# Swapping residues in a minibinder against a Streptomyces polyketide cyclase

The starting design is a 68-residue minibinder that meets its target, a polyketide cyclase from Streptomyces, with a strand and a helix.

Target sequence: MGEFVNTVNIDIERGARTIYDYVATPRNWKGTHPVTYDVGGDVSAPAAAGAAWQEFVRSKAYDKTLNWRCTKAVPAKQWTIESADPFEPYPCEITYTFEELGPERTTFTRTLRVPFAGEENPISAEHIEQVERDSPEYLKKVKNLMEQGR

Starting design: DSSSESRSSFLRLLREFLKAFLSANRSSNRDAAAIRSYELTVRLSNGDSLSFRVDDDGSARVDYRFLR

Modelled complex:
């Protein structure tokens, strides 16, 4: 079993629960994540394990509907979601983790994992480039929003 | 040679990742918004792997394993 893994983290001057409540609420992806055009479903609160929703992506490479499901939700600690859509036919998993360095200082980490079978990386260079460009931009936007808000 | 082709494919991915990372860090206030660390790993089913990591001190590491 092979895998593609991308991990990016950033320090944010805010408590972990505040960050968690923002990023685990899919409505907030619109306006924060570079390619999220909109979201559908019950998206106005942090998603609990078992919750499902849609993300409507608009990017230079494609427009697509991604179906997400939350598989683990531990407030202020971990939030894990999965979809079969962005890397079809391979499932993908995104995990947010939060490490408090102090009451108003948190390391926010986003990990994307795509398991696959085969002796070659099946994921296109264009798709990887989009993910690699967008993930740091998303984290920086979250940091700016969390730090500018009181 | 499939090993040589795999290494060439990994080097293209590494180049694209570095470009994206540097672009993202140049487009914002570096002091306020700099990424703390960035890591990519690709592991193949035969155990071959490439890992790339950049930290906020500017250091970069490339680790690889090719079993043939």
């Amino acid at each position: 079993m092979g895998e593609f893994v991308n991990t990016v983290n950033i320090d944010i001057e805010r408590g972990a629960r505040t960050i968690y409540d923002y990023v685990a609420t899919p409505r907030n992806w619109k306006g924060t994540h570079p390619v999220t055009y909109d979201v559908g479903g019950d998206v106005s609160a942090p998603a609990a394990a078992g919750a499902a929703w849609q993300e409507f992506v608009r990017s230079k490479a494609y427009d697509k509907t991604l179906n997400w499901r939350c598989t683990k939700a531990v407030p202020a600690k971990q939030w894990t979601i999965e979809s079969a859509d962005p890397f079809e036919p391979y499932p993908c998993e995104i995990t947010y983790t939060f490490e408090e360095l102090g009451p108003e200082r948190t390391t926010f980490t986003r990990t994307l994992r795509v398991p696959f079978a085969g002796e070659e990386n099946p994921i296109s260079a264009e798709h990887i480039e989009q993910v690699e460009r967008d993930s740091p931009e998303y984290l920086k936007k979250v940091k700016n929003l969390m730090e500018q808000g009181r | 040679d499939s090993s040589s082709e795999s290494r060439s494919s990994f080097l293209r991915l590494l180049r694209e990742f570095l470009k994206a990372f540097l672009s993202a860090n140049r487009s914002s206030n570096r002091d306020a918004a700099a990424i703390r660390s960035y890591e990519l790993t690709v592991r193949l089913s035969n155990g071959d792997s490439l890992s790339f990591r950049v930290d906020d001190d500017g250091s970069a590491r490339v680790d690889y394993r090719f079993l043939r």

The binder's first strand pairs with target residues E3 to N9 through backbone hydrogen bonds, and its R36 forms a salt bridge with target D11. Just before that strand, binder I35 nestles among target V8, I10, P136 and K140. The binder's helix lays L13, F17 and A20 against a target helix bearing I128 and E132.

All structures and outcomes here are computed, and no affinity is measured. Each mutant is compared with the baseline, the best design up to that point.

## Mutant 1

Against the target, S to R at position 6, E to R at 39 and L to S at 40 make for a better predicted binder. L40 lies against target F4, whereas S40 hydrogen bonds to target N6 and E132, plausibly a better match for these polar neighbors. R39 keeps the backbone pairing with target T7, and R6 has no steady contact. The swaps share the credit, and all enter the baseline.

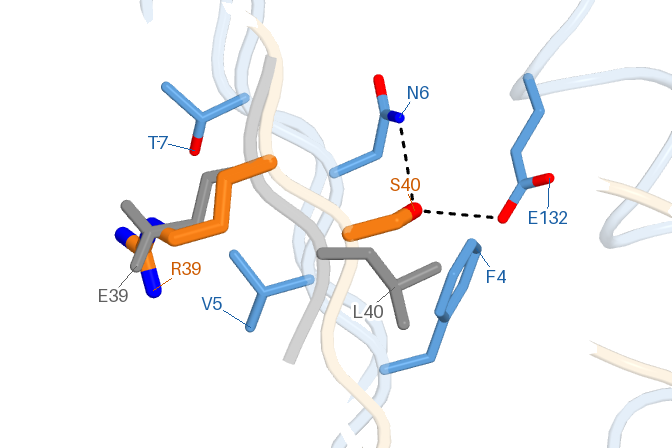
L to S at 40 and E to R at 39 near target F4, N6, T7 and E132, with old side chains gray, new ones orange and target residues blue. The close-ups each come from a single predicted structure, whose polar contacts are dashed; the text goes by what most predictions agree on, which may be fewer bonds.

## Mutant 2

S to A at position 9 with Y to Q at 38 appears to boost predicted binding. Like the tyrosine, Q38 hydrogen bonds to target N6 and touches V8, E132 and P136, but it adds a hydrogen bond to the E132 backbone. A flexible amide may suit this partly polar site better than a ring. A9 makes no lasting contact, though its effect is not isolated. Both swaps carry forward.

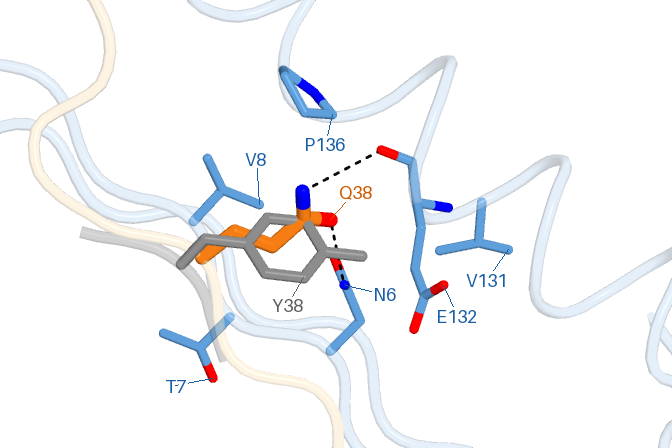
Y to Q at 38 among target N6, V8, E132 and P136.

## Mutant 3

The sequence containing A to G at position 32 and S to H at 40 is predicted to bind far more loosely. H40 keeps serine's hydrogen bonds to target N6 and E132 while pressing its ring against both, which may crowd the site. Position 32 stays off the target, but glycine could weaken the binder's helix. The baseline stands.

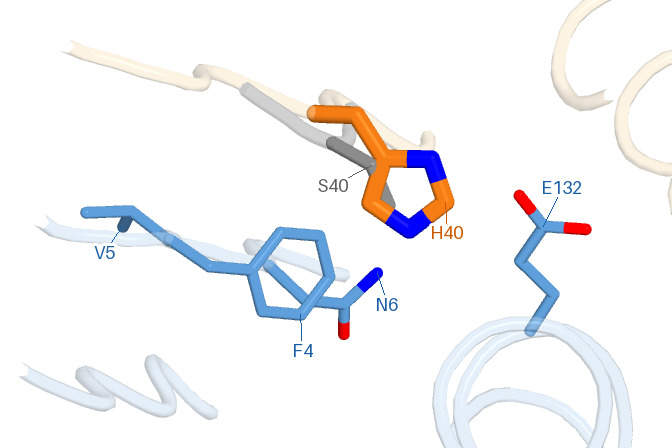
S to H at 40 beside target F4, N6 and E132.

## Mutant 4

S to K at position 23, R to M at 36 and L to I at 44 make for a much worse predicted binder. M36 loses arginine's backbone pairing with target N9, salt bridge to D11 and hydrogen bond to T107. It moves to target V8, I10 and P136, which binder I35 vacates, suggesting that the strand's start slips. I44 trades target F116 and N121 for E119. K23 gains a salt bridge to target E129, but the set is dropped.

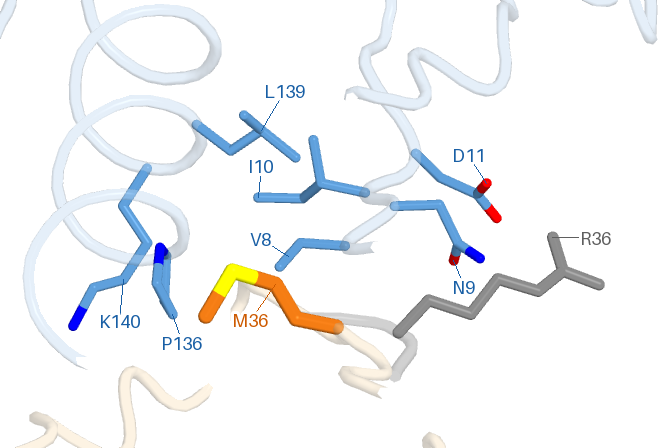
R to M at 36 near target V8, N9, I10, D11 and P136.

## Mutant 5

F to L at position 10, S to R at 23 and S to D at 27 appear to improve predicted binding. R23 replaces serine's hydrogen bond to target E129 with a salt bridge, its long side chain lying along the glutamate. L10 reaches target E119, where F10 has no stable contact, and D27 stays free. Binder L13 also gains target E119 and P122, and binder F21 gains F4, so the helix may seat better as a whole. All three swaps join the baseline.

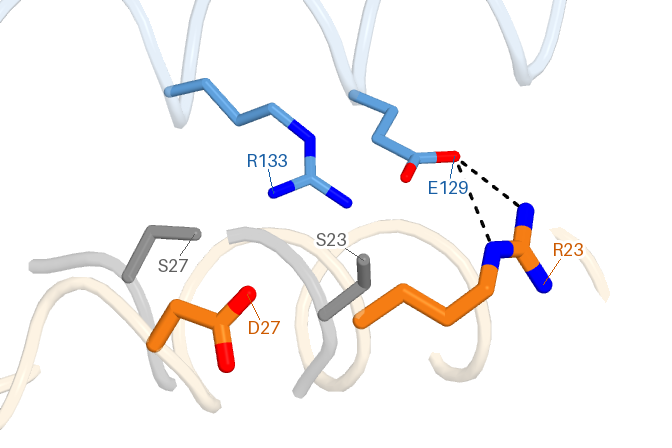
S to R at 23 and S to D at 27 near target E129 and R133.

## Mutant 6

With L to F at position 10 and A to V at 24, the sequence is expected to bind more loosely. Restoring F10 forfeits the contact with target E119. V24 adds target R133 to alanine's E129 and E132, and binder D27 forms a salt bridge with R133. However, binder L13, A20 and F21 each lose a contact, as if the helix gains at one end and loosens elsewhere. Neither swap is kept.

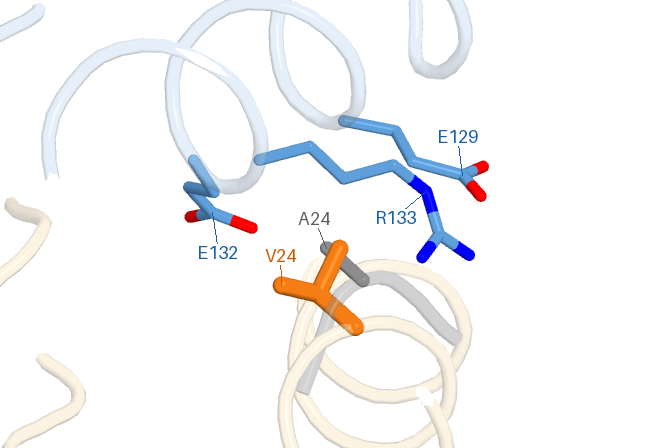
A to V at 24 against target E129, E132 and R133.

## Mutant 7

A to I at position 20, S to Q at 28 and R to P at 30 make for a far poorer predicted binder. A20 sits against target A125 and E129, while the bulkier I20 meets E129 and E132. Binder L10 and L13 lose target E119, and F17 loses A125, suggesting a displaced helix. Q28 gives up serine's faint touch on target K140. Position 30 has no steady contact either way, though proline may disrupt the helix. The baseline holds.

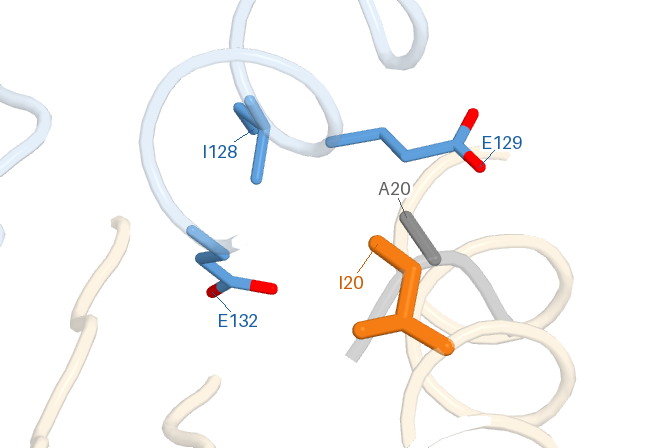
A to I at 20 near target I128, E129 and E132, with the old binder laid onto the new pose.

## Mutant 8

A to I at position 20 with S to Q at 28 appears to compromise predicted binding severely, so the previous loss does not require the proline. I20 now meets target I128 and E132 in place of A125 and E129, and Q28 finds no partner. Binder L10 and L13 again leave target E119. Both swaps are discarded.

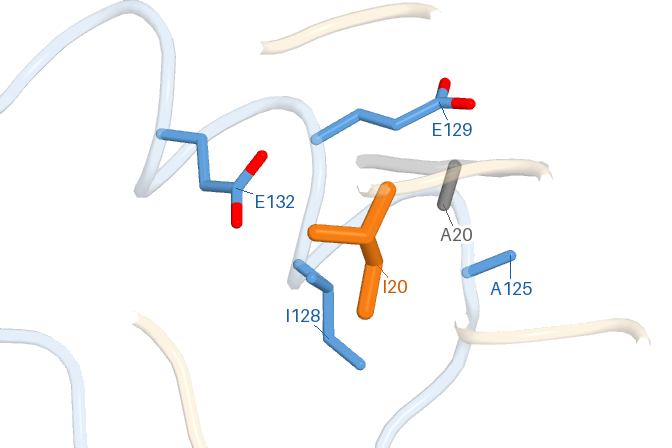
A to I at 20 among target A125, I128, E129 and E132.

## Mutant 9

The sequence containing E to R at position 5, A to V at 24 and S to T at 59 binds far more loosely in the prediction. Positions 5 and 59 stay clear of the target. V24 and binder D27 again engage target R133, while binder F17 and A20 lose target A125 and L13 loses P122. Valine may be tilting the helix. The baseline is unchanged.

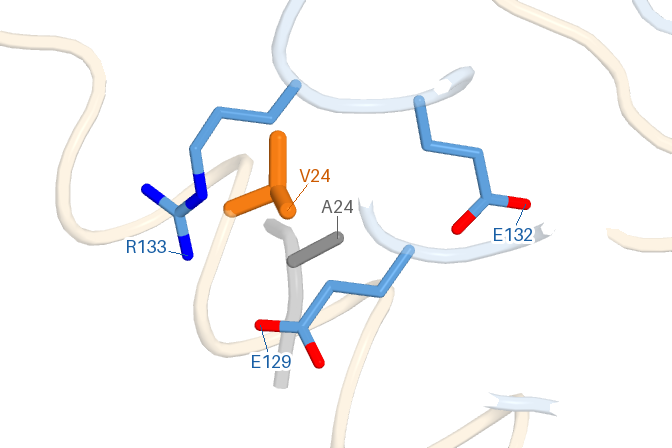
A to V at 24 beside target E129, E132 and R133.

## Mutant 10

A to I at position 20 and A to V at 24 make for a worse predicted binder. I20 retains target A125 and E129, but V24 trades E129 for R133. Binder D27 pairs with target R133, while binder R23 comes unfavorably close to that positive charge. Binder L10 and L13 lose target E119. The contacts do not explain why enlarging both alanines costs less than several mutants that enlarge one. The alanines stay.

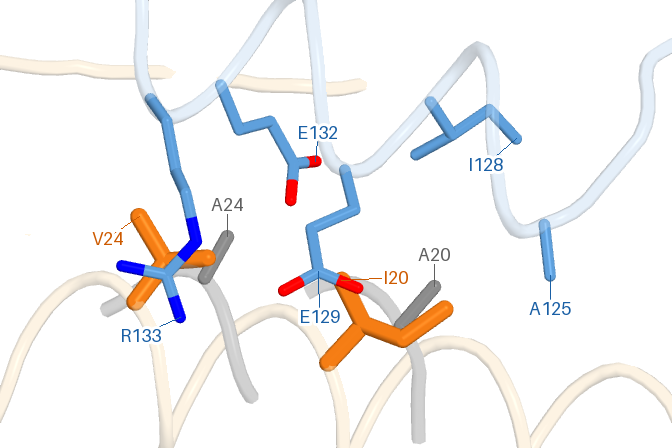
A to I at 20 and A to V at 24 along target A125, E129, E132 and R133.

## Mutant 11

A to V at position 24, A to P at 34 and R to E at 39 appear to weaken predicted binding. V24 again reaches target R133, as binder L10 and L13 lose target E119 and F21 loses F4. P34 drops alanine's light contact with target K140. E39 preserves the backbone bond to target T7, so that pairing tolerates either charge. Nothing carries forward.

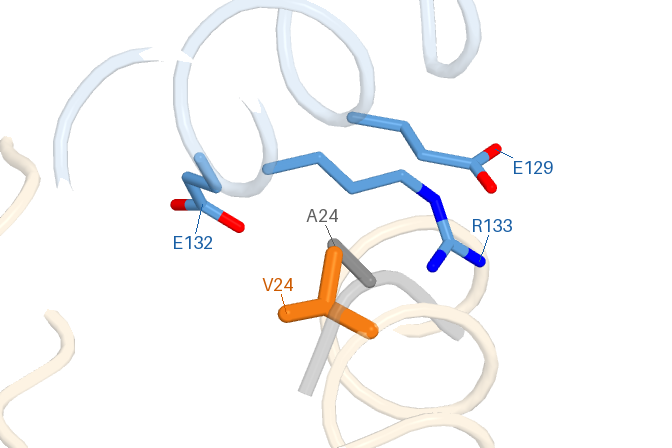
A to V at 24 next to target E129, E132 and R133.

## Mutant 12

With A to V at position 24 and S to Q at 28, the sequence is modelled to bind much more loosely. V24 adds target R133, and Q28 hydrogen bonds to the R133 backbone while touching P136 and E137. Meanwhile binder F17 and A20 lose target A125, and L10 loses E119. Q28 accompanies a large loss with either I20 or V24, while those two together lose less, hinting that glutamine has its own cost. The baseline remains.

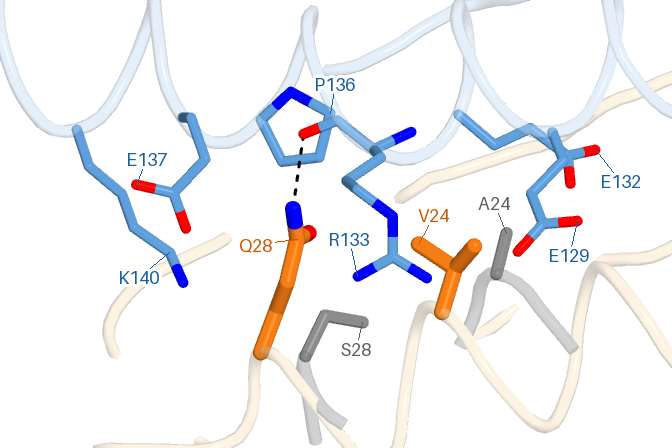
A to V at 24 and S to Q at 28 near target E132, R133, P136 and E137.

## Mutant 13

A to K at position 24, R to I at 36 and R to Y at 43 make for a much weaker predicted binder. Like methionine earlier, I36 abandons target N9, D11 and T107 for I10, P136 and K140. Y43 keeps its backbone bond to target E3 and touches V5, but cannot form arginine's salt bridge with E3. K24 retains target E132 and loses E129. Losing charge pairing at both ends of the strand is a plausible cause, and the set is dropped.

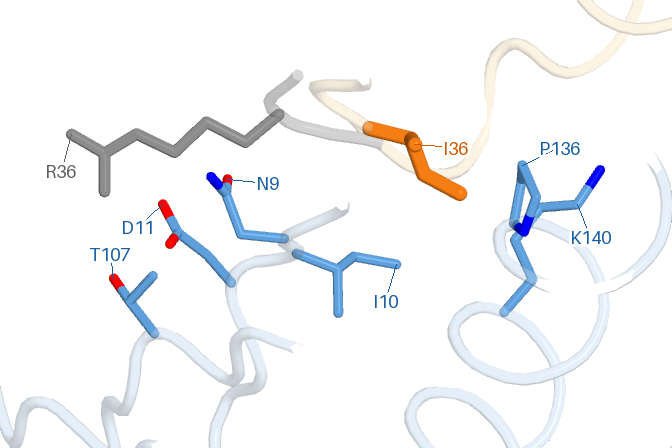
R to I at 36 near target N9, I10, D11, P136 and K140.

## Mutant 14

F to Y at position 17, D to M at 27 and R to T at 43 appear to impair predicted binding sharply, and the binder adopts a different pose. F17 rests on target A125 and I128. Y17 keeps I128, meets F4 and hydrogen bonds to N6 and E132, possibly competing with the binder's strand for those partners. T43 loses both the backbone bond and the salt bridge to target E3, and position 27 remains free. None is retained.

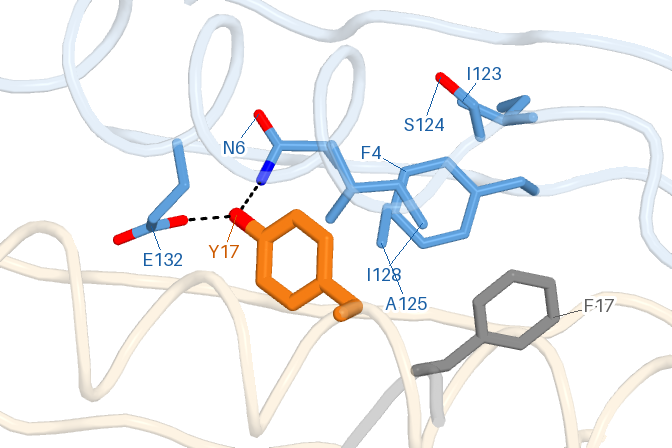
F to Y at 17 among target F4, N6, A125, I128 and E132.

## Mutant 15

The sequence containing R to G at position 23, S to N at 40 and F to L at 52 is predicted to bind far less tightly. G23 loses the salt bridge to target E129 and may destabilize the helix. N40 touches target F4 and keeps the hydrogen bonds to N6 and E132, so, as with histidine, those bonds do not guarantee a good result. L52 loses a marginal contact with target E132 and could alter the binder's own packing. The baseline stands.

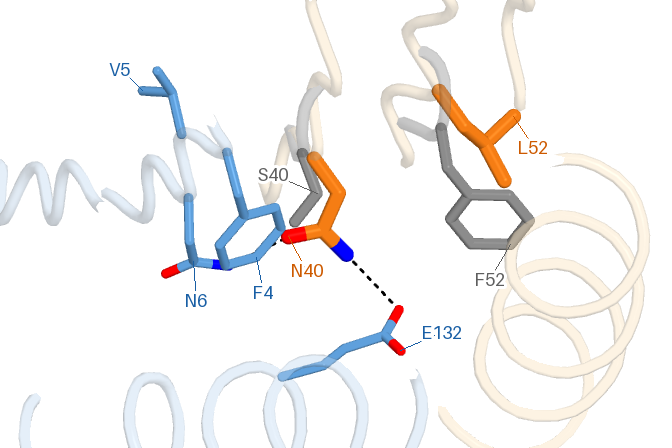
S to N at 40 and F to L at 52 near target F4, N6 and E132.

## Mutant 16

A to I at position 20 with A to M at 32 makes for a far worse predicted binder. I20 keeps target E129 but loses A125, and M32 gains a contact with target P136. Binder L10, L13 and F17 shed the same contacts as in mutant 7, again consistent with isoleucine unseating the helix. Both swaps are set aside.

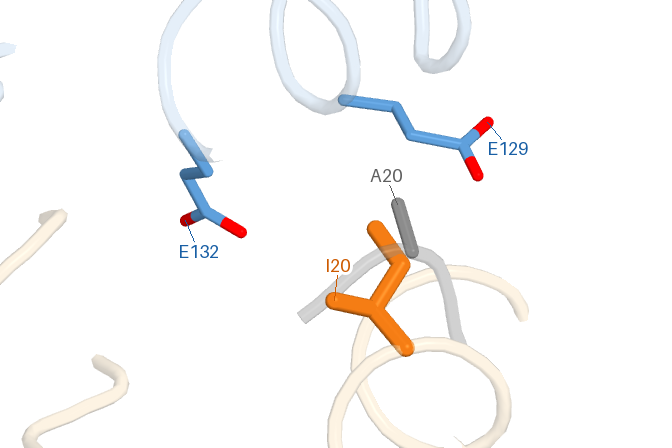
A to I at 20 near target E129 and E132, with the old binder laid onto the new pose.

## Mutant 17

E to V at position 16, S to V at 28 and A to Q at 34 appear to reduce predicted binding greatly. V16 and Q34 firm up faint contacts with target A125 and K140 respectively, while V28 loses touch with K140. Binder L10, F17 and F21 lose target E119, A125 and F4 respectively. The contacts do not single out a responsible swap, and none is kept.

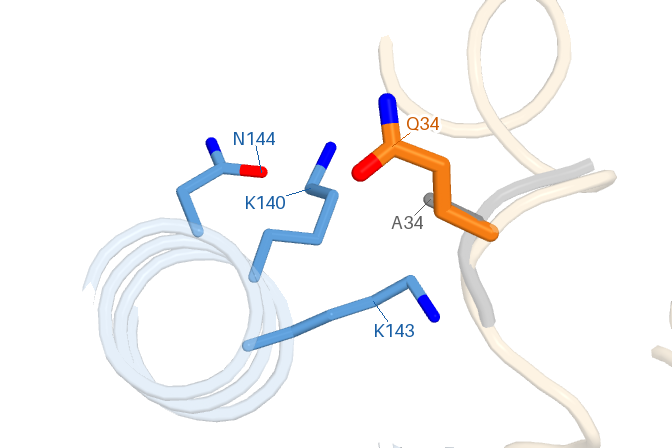
A to Q at 34 near target K140, K143 and N144.

## The final design and what the target wants

The best design is mutant 5, which combines the swaps from mutants 1, 2 and 5. It is predicted to bind far better than the start, with a confidently modelled interface.

Final design: DSSSERRSALLRLLREFLKAFLRANRDSNRDAAAIRSQRSTVRLSNGDSLSFRVDDDGSARVDYRFLR

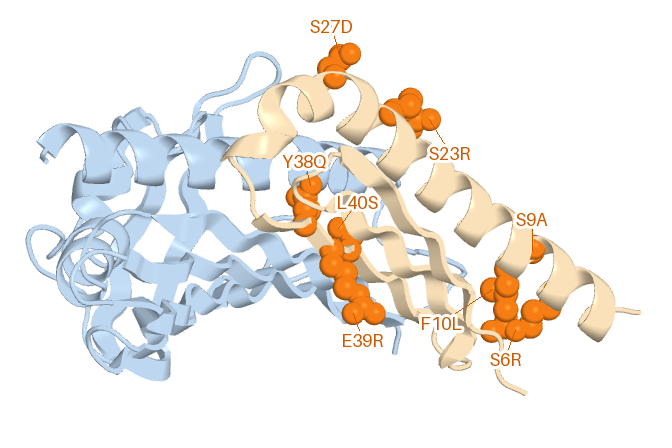
The whole final complex, with the target pale blue, the binder pale orange and side chains that differ from the start as orange spheres.

Every mutant carries several swaps, so preferences at single positions are inferences. The predictions favor a binder strand paired along target E3 to N9, with R36 and R43 forming salt bridges to target D11 and E3. Hydrophobic binder I35 fills the patch at target V8, I10 and P136. Near target N6 and E132, they favor polar side chains on the binder: glutamine at 38 and a small serine at 40.

On the binder's helix, the predictions favor L10 and L13 near target E119, F17 and F21 against target I128, and R23 paired with target E129. Small residues at 20, 24 and 28 seem to let the helix lie close along its length.

The predictions argue against enlarging those small residues or S40, placing hydrophobic residues at 36, removing R43, or adding a hydroxyl at 17. They also disfavor new contacts around target R133 that come at the expense of the helix's hold near target E119 and A125.